User: The target is a DUF4087 domain-containing protein from Alphaproteobacteria: MRRIALAVLFAAQACAGAALAETRCGWVVNPTPGNWWLTDSKGEWIMMTQGVDRDPGMDRIPDTAGRNWVETNSGGHGYGCGCMGGAYDAKTKMVTKIASFAWKPLSACRKDKGLKAPE

The starting minibinder is: GQPPPPGETPEERRRRRAREREERREELERLLRDPELMSEEGLARLRNPDLRESFQMIRANAIASGRNPEEALREMIERILIALA

Predicted complex (target, then binder):
Amino acid sequence: MRRIALAVLFAAQACAGAALAETRCGWVVNPTPGNWWLTDSKGEWIMMTQGVDRDPGMDRIPDTAGRNWVETNSGGHGYGCGCMGGAYDAKTKMVTKIASFAWKPLSACRKDKGLKAPE
Amino acid sequence: GQPPPPGETPEERRRRRAREREERREELERLLRDPELMSEEGLARLRNPDLRESFQMIRANAIASGRNPEEALREMIERILIALA
């Protein structure tokens, strides 16, 4: 008598092995060289600070938001409206990886009642 | 940020970076403890030229905007300390 052991191999699908990318949209603020954060309805998410040797993948951010930028400091520093896909650590409020990024019209953030405009 | 020494090994780079992070943390914590260090004169004495330039810009922009310059500096310092942790 043949025993067909269907080994139900749990190919543990590595769904838990890949961090899920979240997309958050809000004000993307770069007021001075090397300092970047995203402010959404949940608060500030630190992307980069000067003096820290850590880069979450800032090359994913296009060099310019074009006309959809508010200059607040010299050298083109200021803020824009963006959507960023990546890894957000809720415990530290840090962005640990940037997977995708798109600049949006300033009006997209200004219309959002849950967002406070950068100072 | 100084350029790395020539011929630096990966272990030597890691130790140097750790010293630099600790020095920066200590400098920032002194600013938080002593508001006189956030004055125009105090910021001019910052040893790290990138921090000095950035903090001078933050202070000047806060004053021009009618914001409290010490509060603006504290907010930025706190962000940097989070990133250094």

Where do they meet?

Expert: Binder helix 4 lies against target strand residues W37, E44, I46 and M94 and nearby loops. Helix 3 meets target loop residues T32, Q50 and N73, while helix 1 reaches target G51 and D53. All structures and outcomes here are computed, not measured.

User: Would S54Y and R67M strengthen binding?

Expert: No, predicted binding weakens. Binder S54 hydrogen-bonds to target T32 and Q50, and loop residue R67 pairs with target E119. Crowding by tyrosine or the lost charge may hurt, but this candidate cannot be reliably placed.

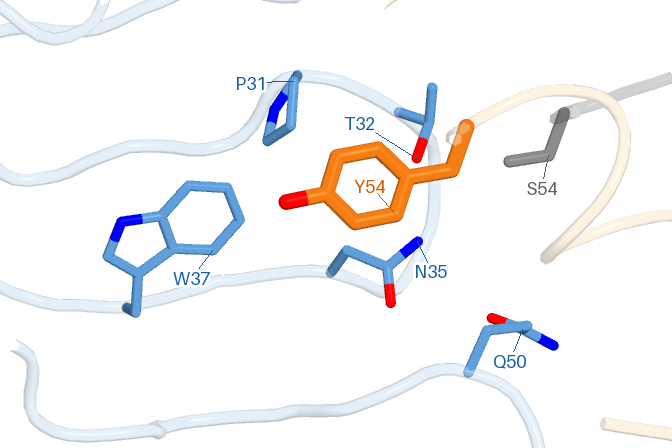
S54Y near target T32 and Q50, with the old side chain gray, the new orange and target residues blue. The close-ups each come from a single predicted structure, whose polar contacts are dashed; a bond that most other predictions lack is treated as absent in the text.

User: How do L46I and A83P change affinity?

Expert: Predicted affinity falls, and the binding geometry is uncertain. Binder loop residue L46 has no stable contact, whereas A83 nestles against target T49, V52 and M94. Proline plausibly distorts helix 4 there.

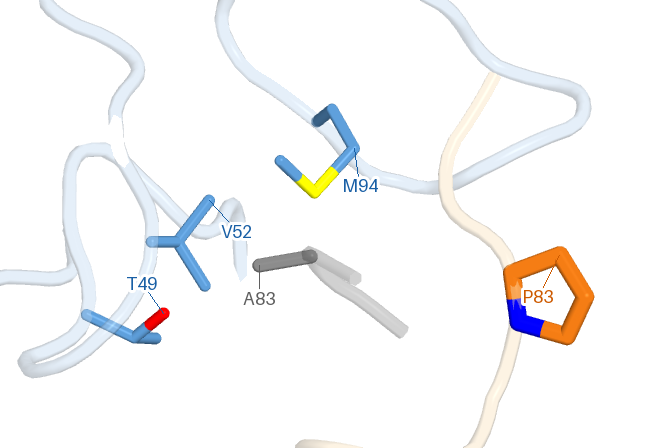
A83P overlaid on the earlier pose, beside target T49, V52 and M94.

User: Is binding preserved with L51F, I58V and A83L?

Expert: No, predicted binding is reduced, with no dependable placement. Binder L51 and I58 originally touch target Q50 and T32, respectively. Leucine may overfill A83's space, though any of the three could be responsible.

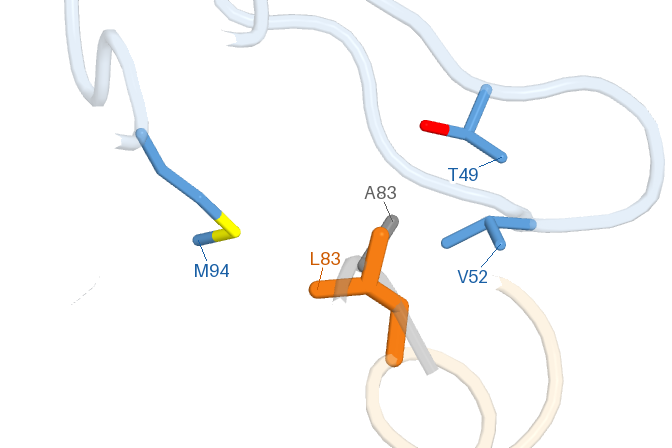
A83L among target T49, V52 and M94.

User: Are R17E, M76D and R79Y enhancing, neutral or detrimental?

Expert: Detrimental, the prediction says, and the pose is unresolved. Binder R17 and R79 form salt bridges with target D53 and E44, while M76 rests on target N35 and W37. Losing positive charges and adding negative ones probably suits this surface poorly.

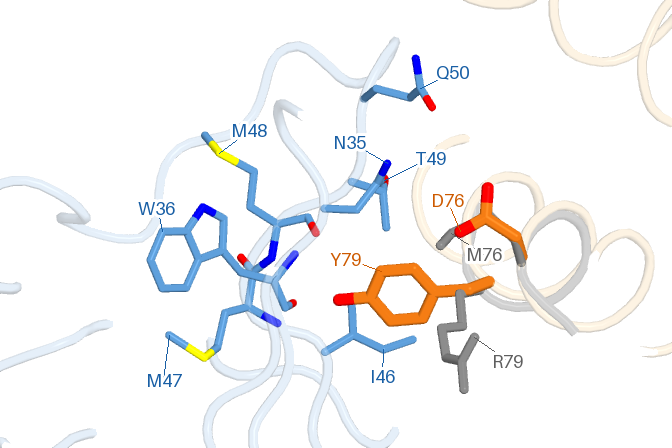
R79Y and M76D overlaid on the earlier pose, near target N35 and I46.

User: Would R17L and I80L make binding stronger?

Expert: No, predicted binding stays about the same, so the start remains the running best. Binder L17 touches target D53 without the salt bridge, and L80 keeps isoleucine's contact with target T49. Some contacts elsewhere disappear, yet the bridge looks dispensable.

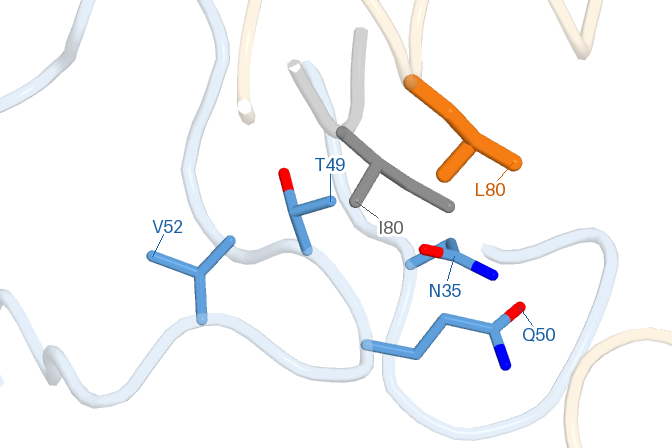
I80L beside target T49 and Q50.

User: What happens to affinity with S54A, R79Y and L84V?

Expert: Predicted affinity drops, leaving no trustworthy pose. Alanine lacks binder S54's hydrogen-bonding hydroxyl, tyrosine lacks R79's charge, and valine shortens the side chain touching target V52. Each could contribute.

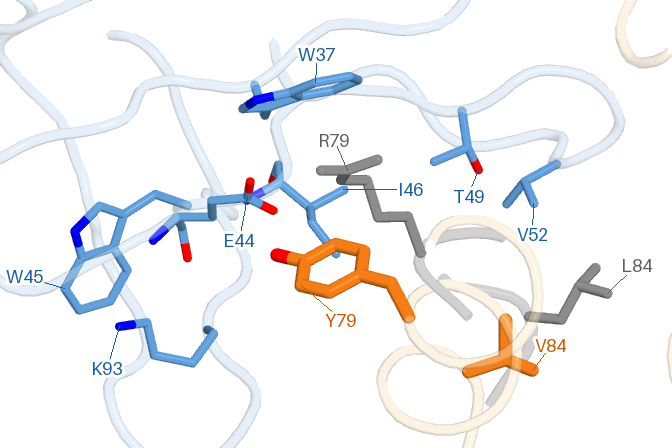
R79Y and L84V overlaid on the earlier pose, near target W37, E44 and V52.

User: Does binding survive M76Q, I80S and L84Y?

Expert: It is predicted to weaken. These helix 4 positions originally cover target N35, W37, T49 and V52. Disrupted nonpolar packing is a possible cause, but the new contacts are uncertain.

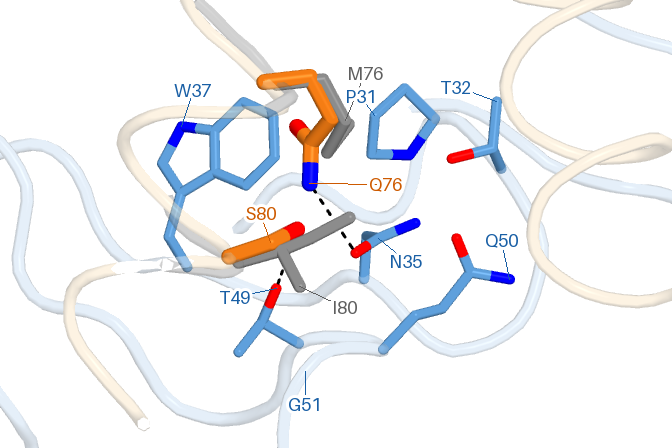
M76Q and I80S near target N35, W37 and T49.

User: How would you classify N61Q with S65R?

Expert: Enhancing, by prediction, and this candidate becomes the running best. In helix 3, position 61 trades contact with target N73 for a hydrogen bond to the target's T72 backbone. Position 65, previously unengaged, bonds to the target's E119 backbone. Longer side chains seem to bring these partners within reach, although binder M57 leaves target N73.

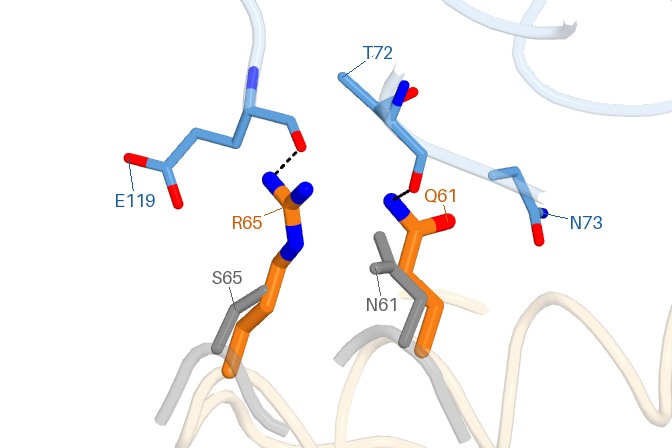
N61Q and S65R with target T72, N73 and E119.

User: Would adding D34E, E75R and I80Q tighten binding?

Expert: Yes, predicted binding gets much stronger, making this the running best. Binder R75 forms a salt bridge with target E119, where glutamate had no lasting contact. Binder Q80 retains contact with target T49 and adds hydrogen bonds to target N35 and Q50. Loop position 34 stays uninvolved, so the helix 4 mutations probably explain the gain through complementary charge and polarity.

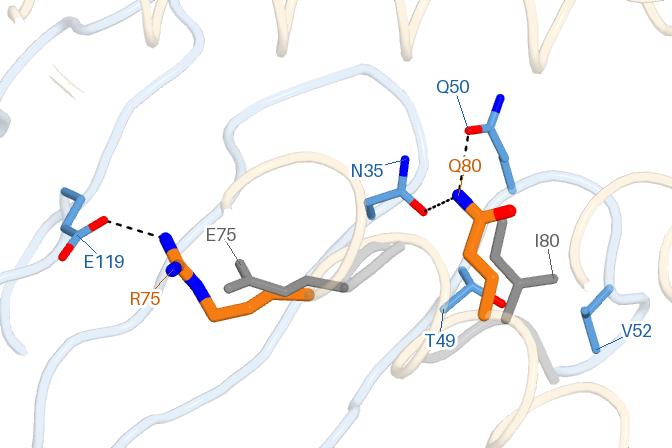
I80Q and E75R with target N35, T49, Q50 and E119.

User: Describe the affinity change from G1S, P4A and M76Q.

Expert: Predicted affinity falls sharply. Binder positions 1 and 4 stay off the interface. Q76 hydrogen-bonds to target N35 but gives up methionine's packing against target W37, while binder Q61 and Q80 lose bonds to target E119 and N35. A polar amide appears a poor substitute beside that aromatic ring.

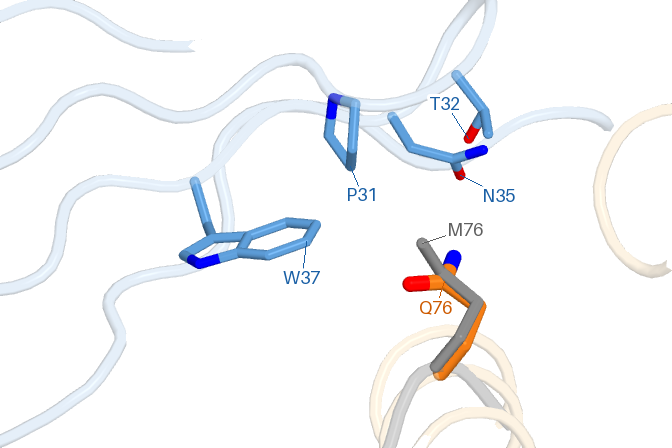
M76Q beside target N35 and W37.

User: Is binding maintained with L51V, R65M and R75K?

Expert: No, modelled binding is reduced. Binder K75 keeps the salt bridge to target E119, but M65 cannot hydrogen-bond to that residue's backbone, and the shorter V51 only grazes target Q50. Those losses may matter, as may fewer contacts from binder Q80 and A83.

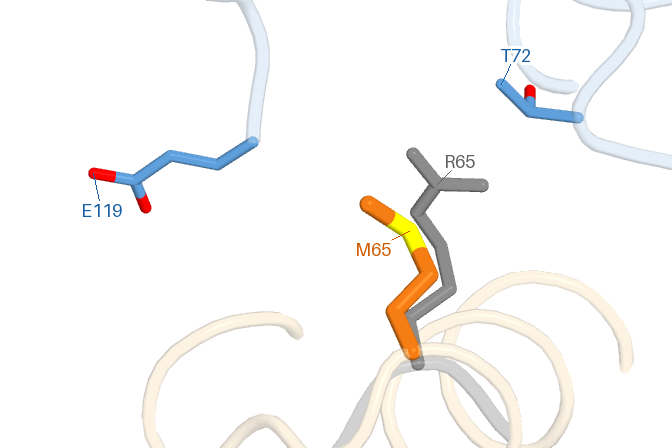
R65M near target T72 and E119.

User: Do R24K and M57R count as enhancing, neutral or detrimental?

Expert: Detrimental in the prediction. Binder position 24 switches from touching target Q50 to bonding with its backbone, and position 57 exchanges target N73 for hydrogen bonds to target S74. However, binder Q80 loses target Q50, and Q61 loses its bond to target E119, perhaps outweighing the gains.

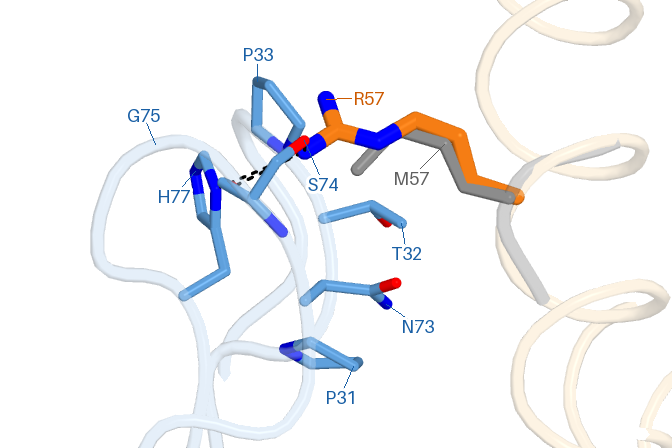
M57R near target T32, N73 and S74.

User: Would the binder hold more strongly with R17K, I58H and R79D?

Expert: No, predicted binding weakens greatly, without a credible pose. Lysine keeps position 17's charge, but histidine replaces a nonpolar contact with target T32. Aspartate may repel target E44, formerly binder R79's partner.

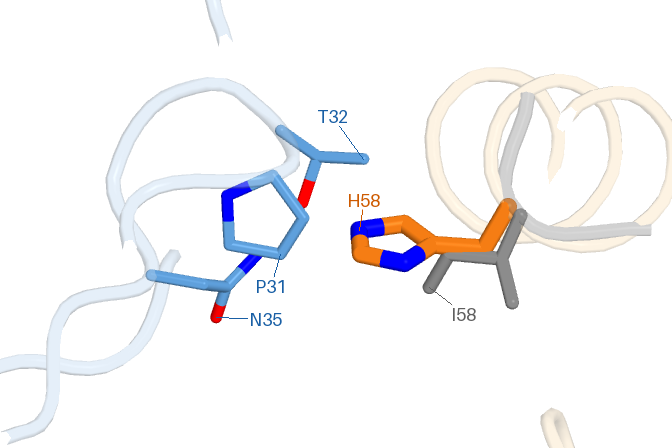
I58H overlaid on the earlier pose, near target P31, T32 and N35.

User: How does affinity respond to R24F, L31A and M57A?

Expert: Predicted affinity rises, and this candidate becomes the running best. In helix 1, F24 covers target G51 as well as Q50, while position 31 remains out of contact. Binder A57 largely withdraws from target T32 and N73. That may make room for binder Q61, which gains hydrogen bonds to target T72 and the P31 backbone, though no mutation is tested alone.

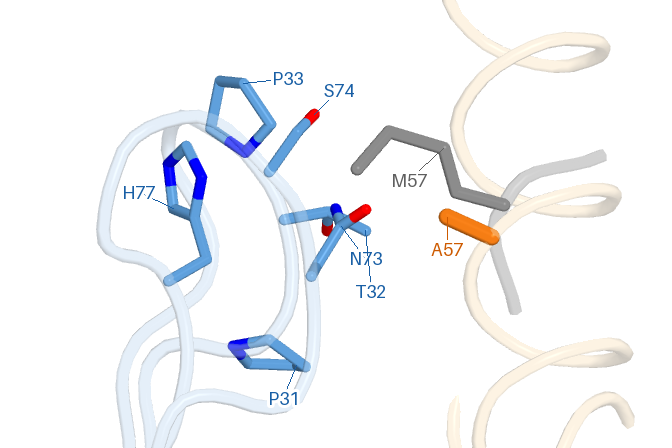
M57A near target P31, T32 and N73.

User: Is binding preserved with R33P, A57M and M76Q?

Expert: No, predicted binding is greatly reduced. Binder Q76 again swaps packing against target W37 for a hydrogen bond to target N35. The restored M57 touches target P33. The binder's own P33 makes no stable contact but could disturb helix 1.

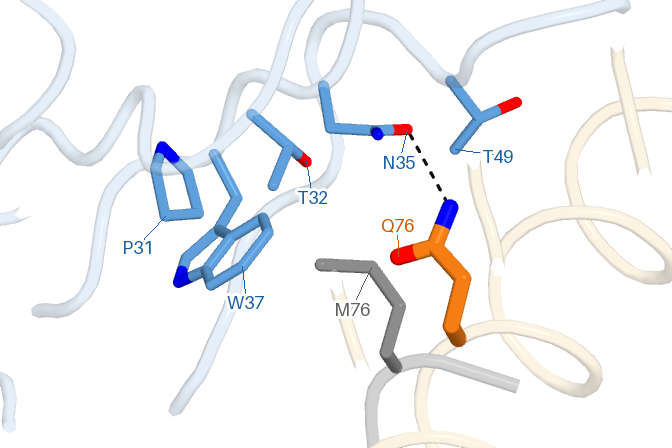
M76Q with target N35, W37 and T49.

User: How do M76S, R79I and A83L classify?

Expert: Strongly detrimental to predicted affinity, with no reliable placement. Serine probably cannot cover target W37, isoleucine cannot replace binder R79's salt bridges to target E44 and E119, and leucine may crowd target T49 and M94.

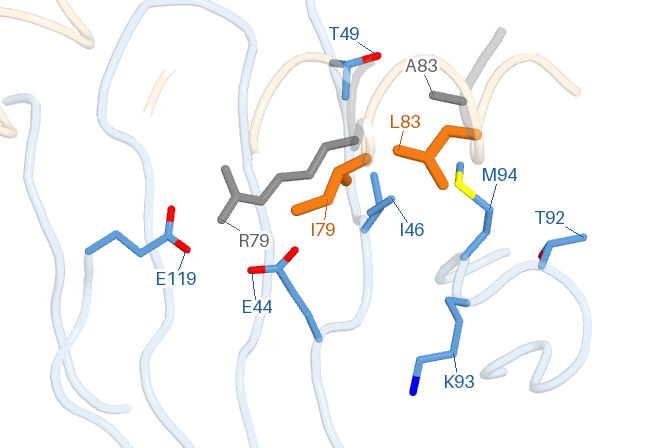
R79I and A83L overlaid on the earlier pose, near target E44, T49, M94 and E119.

User: Which design is best overall?

Expert: The one carrying R24F, L31A, D34E, M57A, N61Q, S65R, E75R and I80Q. Its interface is confidently modelled, and its predicted binding is far better than the start's: GQPPPPGETPEERRRRRAREREEFREELERALREPELMSEEGLARLRNPDLRESFQAIRAQAIARGRNPEEALRRMIERQLIALA

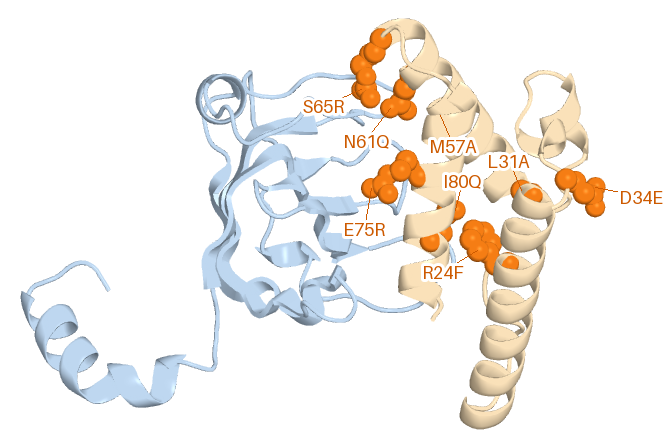
The final complex, with the target pale blue, the binder pale orange and mutated side chains as orange spheres.

User: What does this target want from a binder?

Expert: The predictions favor an interface built around helix 4: nonpolar M76 against target W37, positive R75 and R79 at target E119 and E44, Q80 bonding to target Q50, and small A83 against target T49 and M94. Binder I82 and L84 add nonpolar contact with target I46 and V52.

In helix 3, they favor long hydrogen-bond donors at 61 and 65, alongside S54's hydroxyl, nonpolar I58 and a small residue at 57. In helix 1, aromatic F24 appears to suit target Q50 and G51.

They disfavor candidates with a polar residue at 76, no arginine at 79, or leucine or proline at 83. Because the mutations come in groups, each preference is an inference.